Target: the 5'-3' exonuclease domain of thermostable DNA polymerase I from Thermus thermophilus.

Target sequence: RPEQWVDYRALAGDPSDNIPGVKGIGEKTAQRLIREWGSLENLFQHLDQVKPSLREKLQAGMEALALSRKLSQVHTDLPLEVDFG

Starting nanobody (VHH), numbered sequentially rather than by an antibody scheme: EVQLVESGGRLVRTGGSLRLSCAASGSVSRIAQMGWFRQAPGKEREVVALINIANGSPWHADFVKGRFTISRDNAKNTVYLQMNSLKPEDTAVYYCAALDSRTLELYWGQGTQVTVSS

Co-folded model of the target and the binder:
Amino acid sequence: RPEQWVDYRALAGDPSDNIPGVKGIGEKTAQRLIREWGSLENLFQHLDQVKPSLREKLQAGMEALALSRKLSQVHTDLPLEVDFG
Amino acid sequence: EVQLVESGGRLVRTGGSLRLSCAASGSVSRIAQMGWFRQAPGKEREVVALINIANGSPWHADFVKGRFTISRDNAKNTVYLQMNSLKPEDTAVYYCAALDSRTLELYWGQGTQVTVSS
């Protein structure tokens, strides 16, 4: 789903679009987090249930995550808006 | 939209203590986390401590563990940072921040200056 892809890229990053992502969270981990929790919104509502090591990375990287999600949303909106069907 | 107002920043001596507060207003029902960041001159802004608004669970960066404690008011729209055993390297502008639960945007306060003298 488009919103899940936005959240995924916010976690994993995307160097081709200058999206930094969260330090220490790669593609496999980002995929797993989105699959397990559905969205960043739900993930952060249940952050106490996330593995301590992942919770630490998310907390320490919160500013980078917020920036990366904004950038991911902008890049996703531009392609999808042009290709509206 | 959320407005954040910090207070409590002052000049203190090494080893001293200080309590910062941050009051949130506006669309506060969507805040997932609140907390404190700091930026020293010539350095990048760094997260200091965060608290989950739903359940009150605190998190502290390693460089402040045992010295700083984040807490919240029963009203949950106000968070505090108790800073003990202050060191000159803690000198920075301290920013309150709030994370929107849906957009994951960070809202920022204006900052409060903490200066720790030798």

Every structure and binding outcome described here was computed, and none was measured.

## Design 1

The mutations p.Ala54Glu, p.Leu104Met and p.Glu105Asp were together predicted to be harmless but no improvement, so the starting nanobody remained the baseline. In CDR3, Met104 kept the leucine's contacts with target Leu40, Phe44 and Arg69 and also reached Leu65. Binder position 54 still had no steady partner, and 105 still only grazed target Lys70. Losses elsewhere, including binder Gln33's contacts with target Phe44 and Gln59, may have offset the added packing.

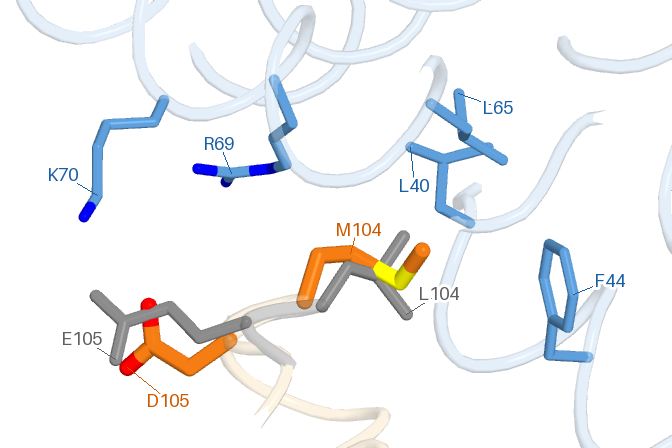
Mutations p.Leu104Met and p.Glu105Asp near target Leu40, Phe44, Leu65, Arg69 and Lys70, with old side chains gray, new ones orange and target residues blue. These views use one predicted model apiece and draw its polar contacts as dashes; a bond that most other predictions lack is treated as absent in the text.

## Design 2

Combining p.Arg102His and p.Leu106Lys in CDR3 gave a large predicted loss. Binder Arg102 had been peripheral, whereas Leu106 had rested against target Met62, Glu63 and Ala66. The mutant could not be placed reliably, leaving its contacts unknown. A charge on that partly nonpolar patch was a plausible, unconfirmed cause.

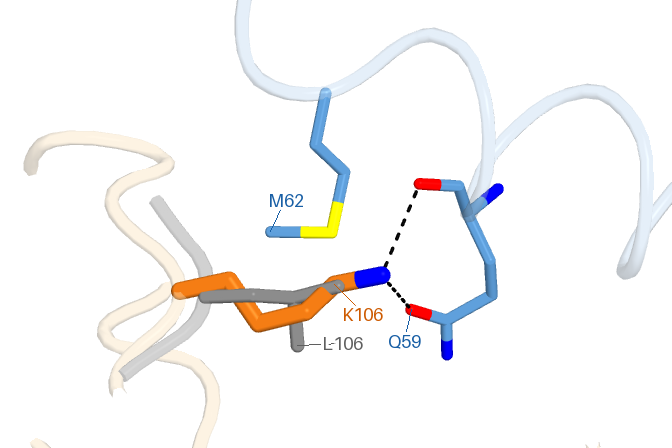
Mutation p.Leu106Lys near target Gln59 and Met62, with the old binder overlaid on the new pose.

## Design 3

With p.Asn52Val and p.Glu105Asp, the prediction was essentially unchanged, and neither mutation was kept. In CDR2, position 52 exchanged a glancing contact with target Phe44 for equally faint ones with Leu47 and Arg55. Binder Asp105 only skimmed target Lys70. Binder Ser57 gained hydrogen bonds to target Arg55 while binder Gln33 left target Phe44, possibly an even trade.

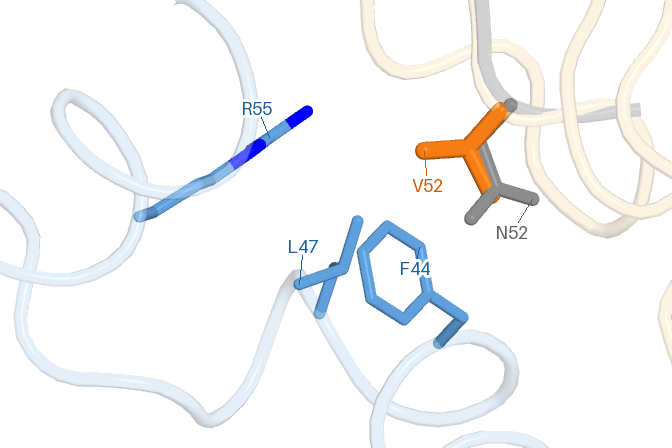
Mutation p.Asn52Val with target Phe44, Leu47 and Arg55.

## Design 4

Pairing p.Asn52Val with p.Leu104Met was neutral in silico, and the baseline stood. Binder Val52 found no steady partner, and Met104 again added target Leu65 to the leucine's contacts. Meanwhile, binder Gln33 and Leu106 lost their packing against target Phe44 and Met62, respectively. Methionine, flexible and nonpolar, appeared to be an adequate substitute for leucine.

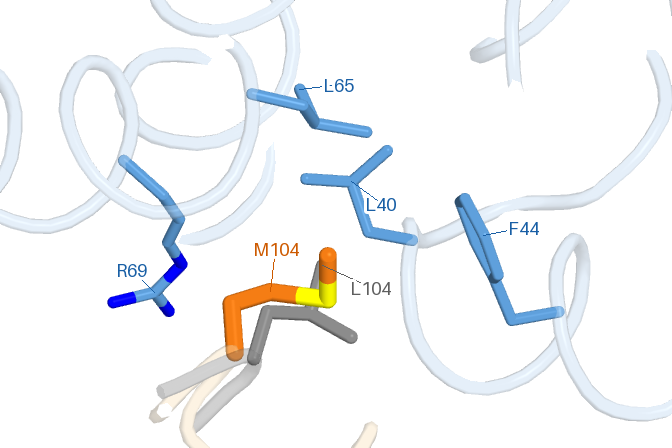
Mutation p.Leu104Met among target Leu40, Phe44, Leu65 and Arg69.

## Design 5

The design carrying p.Ala54Lys and p.Leu104Met roughly matched the baseline in silico and was not retained. In CDR2, Lys54 brushed target Gln45, where alanine had made no steady contact, and binder Met104 packed as in design 4. Binder Gln33 and Asn52 gained hydrogen bonds to the target backbone, but Gln33 lost its bond to target Gln59, suggesting rearrangement without net benefit.

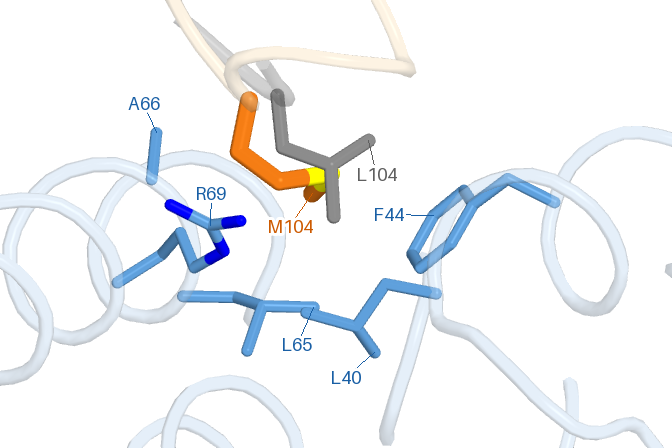
Mutation p.Leu104Met with target Leu40, Phe44, Leu65, Ala66 and Arg69.

## Design 6

Together, p.Gln33His, p.Trp59Thr and p.Ser101Asn were predicted to be harmful. In CDR2, Trp59 had covered target Glu56, Gln59 and Ala60, while the smaller threonine reached only Gln59. In CDR1, His33 gave up target Gln59 and Met62 for Leu47 and the Phe44 backbone. Binder Asn101 gained contacts with target Phe44 and the Glu41 backbone. Losing the broad tryptophan ring may have outweighed these additions, although no mutation was tested alone.

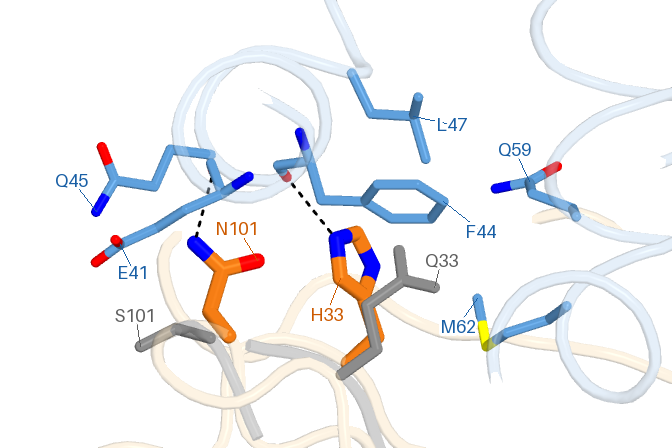
Mutations p.Gln33His and p.Ser101Asn near target Glu41, Phe44, Leu47, Gln59 and Met62.

## Design 7

With p.Gln33Phe and p.Leu50Tyr, the nanobody underperformed severely in silico. Binder Gln33 in CDR1 and Leu50 in CDR2 had both contacted target Gln59 and Met62. No dependable pose emerged to explain the result, but two aromatic rings may have crowded this shared site, and phenylalanine could not replace the glutamine's hydrogen bond.

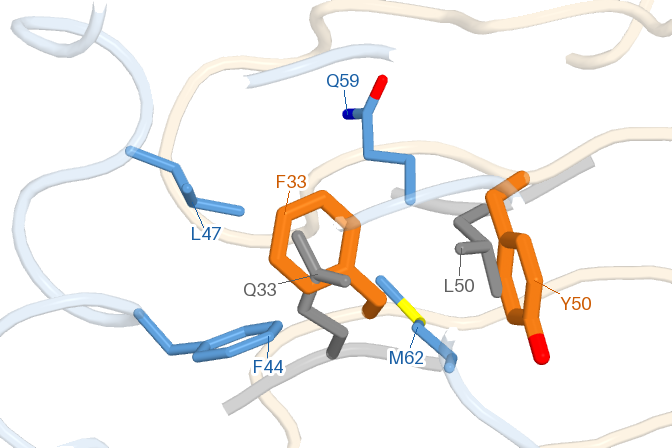
Mutations p.Gln33Phe and p.Leu50Tyr with target Phe44, Leu47, Gln59 and Met62.

## Design 8

Introducing p.Ala32Leu, p.Asn52Val and p.Leu104Met produced a predicted gain, and all three entered the baseline. In CDR1, Ala32 had lacked a steady contact, but leucine reached target Glu41, Phe44 and Gln45. Binder Val52 now leaned on target Gln45, and Met104 preserved the contacts of Leu104. Binder Ser57 and Trp59 engaged target Arg55, and binder Gln33 swapped packing against target Phe44 for a hydrogen bond to its backbone.

The other two mutations had been neutral in design 4, so the comparison pointed to Leu32, at least in their company. Its larger nonpolar side chain probably covered helix surface that alanine could not reach.

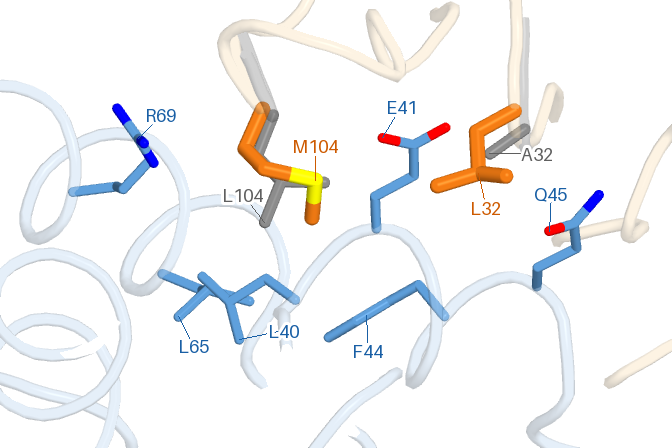
Mutations p.Leu104Met and p.Ala32Leu near target Leu40, Glu41, Phe44, Gln45 and Arg69.

## Design 9

The CDR3 mutations p.Ser101Arg and p.Glu105Tyr were predicted to be slightly helpful as a pair and joined the baseline. Binder Ser101 had already touched target Glu41, and arginine added a salt bridge to that contact. Binder Tyr105 lost the glutamate's faint contacts with target Ala66 and Lys70. The new charge pair offered a plausible explanation, though the two effects were not separated.

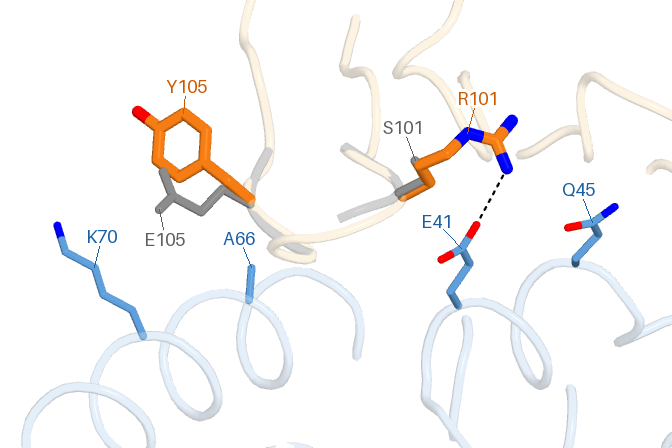
Mutations p.Ser101Arg and p.Glu105Tyr with target Glu41, Gln45, Ala66 and Lys70.

## Design 10

The combination of p.Leu50Tyr, p.Arg101His and p.Met104Ile brought a large predicted loss. Its pose was too uncertain for contacts to be read. Histidine, shorter and mostly uncharged, was unlikely to keep the salt bridge to target Glu41, and branched isoleucine might have fitted poorly against target Leu40 and Phe44. Binder Tyr50 had also featured in design 7, making it suspect without isolating it.

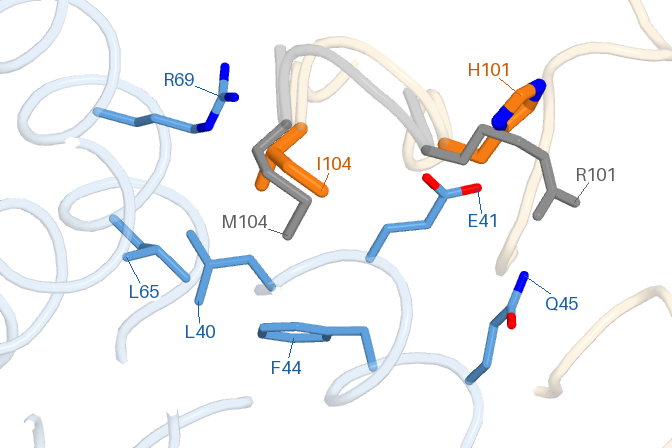
Mutations p.Met104Ile and p.Arg101His near target Leu40, Glu41, Phe44 and Arg69.

## Design 11

Making p.Ala54Glu alongside the reversion p.Arg101Ser was predicted to be harmful. Binder Glu54 turned a marginal contact with target Gln45 into a hydrogen bond. Binder Ser101 still touched target Glu41 but could not form the salt bridge. The lost charge pair may therefore have been worth more than the new bond, consistent with design 9.

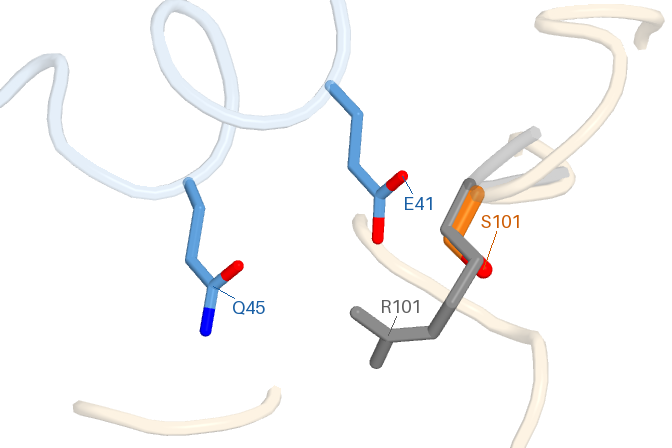
Mutation p.Arg101Ser beside target Glu41 and Gln45.

## Design 12

A design with p.Gln33Val and p.Met104Phe underperformed the baseline in silico. Binder Val33 touched target Met62 but forfeited the glutamine's hydrogen bonds to target Gln59 and the Phe44 backbone. Binder Phe104 kept the methionine's partners and added target Leu65, while binder Ser57 lost its bonds to target Arg55. Extra nonpolar contact seemingly did not repay the missing polar bonds.

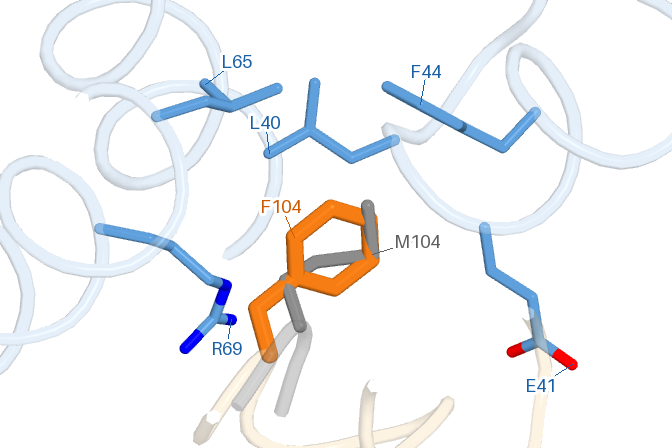
Mutation p.Met104Phe among target Leu40, Glu41, Phe44, Leu65 and Arg69.

## Design 13

For p.Ala54Val, p.Trp59His and p.Leu106Trp, the predicted loss was large. Binder Ala54 had been marginal, but Trp59 had spanned target Arg55, Glu56, Gln59 and Ala60, and binder Leu106 had met target Met62, Glu63 and Ala66. Shrinking one packing residue while enlarging another may have spoiled the fit, although there was no trustworthy pose to confirm it.

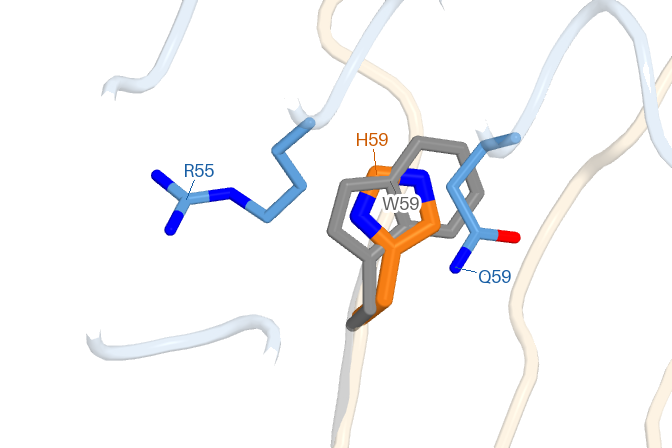
Mutation p.Trp59His near target Arg55 and Gln59, with the old binder overlaid on the new pose.

## Design 14

The set p.Ser57Lys, p.Trp59Ser and p.Leu106Trp was predicted to be very harmful. The complex could not be modelled with confidence, so any explanation was tentative. Binder Ser57 had hydrogen-bonded to target Arg55, which a lysine might repel. As in design 13, the binder also lost its large ring at 59 and acquired bulk at 106.

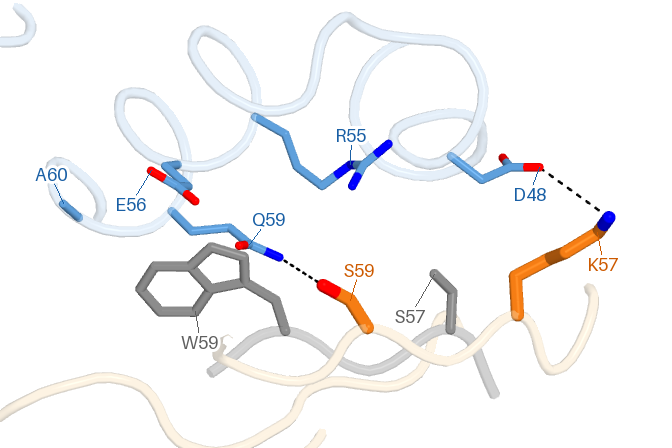
Mutations p.Trp59Ser and p.Ser57Lys with target Asp48, Arg55, Glu56, Gln59 and Ala60.

## Design 15

Applying p.Val28Thr, p.Gln33Ser and p.Met104Phe resulted in a predicted loss. Position 28 in CDR1 had no steady contact before or after. Binder Ser33, although polar, was apparently too short to reach the glutamine's hydrogen-bond partners. Binder Phe104 again added target Leu65, while binder Val52 parted from target Gln45. Like design 12, this left the effects of positions 33 and 104 entangled.

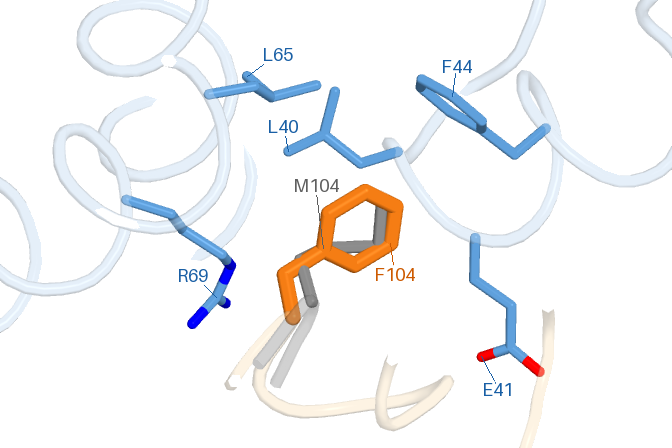
Mutation p.Met104Phe with target Leu40, Glu41, Phe44, Leu65 and Arg69.

## Design 16

With p.Ala54Glu and p.Tyr105Asp, the nanobody outperformed the baseline in silico and replaced it. In CDR2, Glu54 lay against target Gln45 and hydrogen-bonded to it, where alanine had made only light contact. In CDR3, Asp105 formed a salt bridge with target Lys70, whereas tyrosine had lacked a steady partner.

Either could have contributed. Both residues had been present in the neutral design 1 without making these bonds, and Glu54 had accompanied a loss in design 11, so their value probably depended on the surrounding interface.

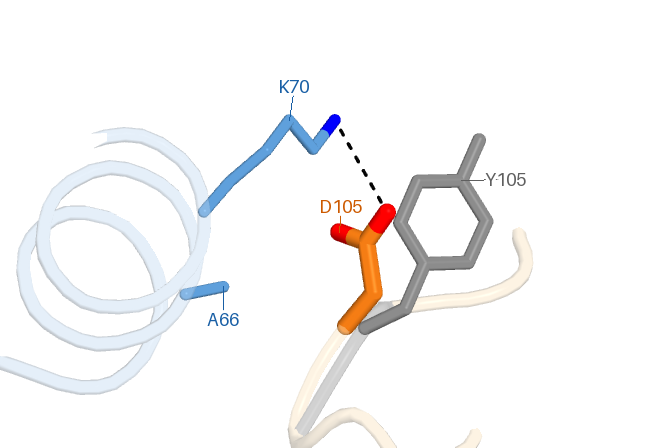
Mutation p.Tyr105Asp beside target Ala66 and Lys70.

## Design 17

The pair p.Pro58Tyr and p.Met104Tyr caused a large predicted loss and was discarded. In CDR2, Tyr58 lost the proline's faint contact with target Arg55. Binder Tyr104 hydrogen-bonded to the backbone of target Glu41 but no longer rested on target Phe44. Binder Gln33 and Glu54 also lost hydrogen bonds to target Phe44 and Gln45, respectively. A polar ring in a largely nonpolar site, a loop loosened by losing proline, or both could have been responsible.

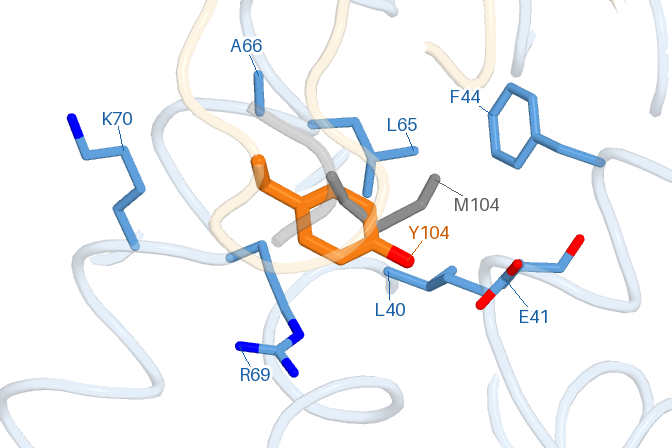
Mutation p.Met104Tyr near target Leu40, Glu41, Phe44, Leu65 and Arg69.

## Final design and target preferences

Design 16 was the best overall and far outperformed the starting nanobody in silico, with a confidently predicted interface. It carried p.Ala32Leu, p.Asn52Val, p.Ala54Glu, p.Ser101Arg, p.Leu104Met and p.Glu105Asp.

Final sequence: EVQLVESGGRLVRTGGSLRLSCAASGSVSRILQMGWFRQAPGKEREVVALIVIENGSPWHADFVKGRFTISRDNAKNTVYLQMNSLKPEDTAVYYCAALDRRTMDLYWGQGTQVTVSS

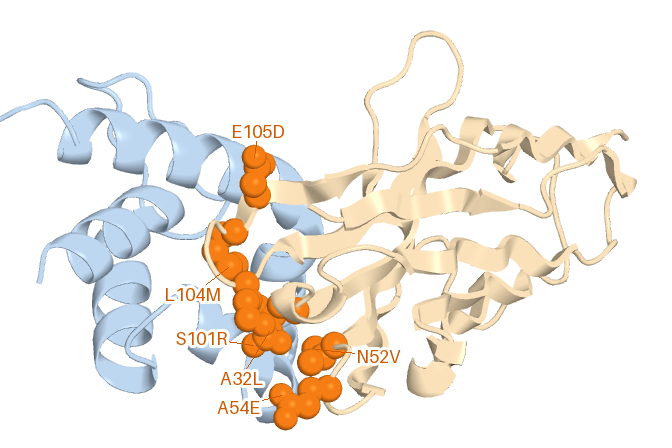
The final complex, with the target pale blue, the binder pale orange and side chains that differ from the start as orange spheres.

The predictions favored medium-sized nonpolar side chains over the helical surface around target Leu40, Phe44 and Met62: leucine at binder positions 32, 50, 99 and 106, and methionine or leucine at 104. Alongside these, binder Trp59 supplied a broad ring across target Arg55, Glu56, Gln59 and Ala60, and binder Gln33 had the length and polarity to bond with target Gln59 and the Phe44 backbone.

Around that core, the favored design matched charges, pairing binder Arg101, Asp105 and framework Arg45 with target Glu41, Lys70 and Glu63, respectively. Binder Val52 and Glu54 met target Gln45, and the binder's small, polar Ser57 bonded to target Arg55.

The predictions disfavored binders with aromatic residues at 50 or 104, lysine or tryptophan at 106, smaller residues at 59, or replacements for Gln33 or Arg101. Those changes always came in combination, so each is a caution rather than an isolated effect.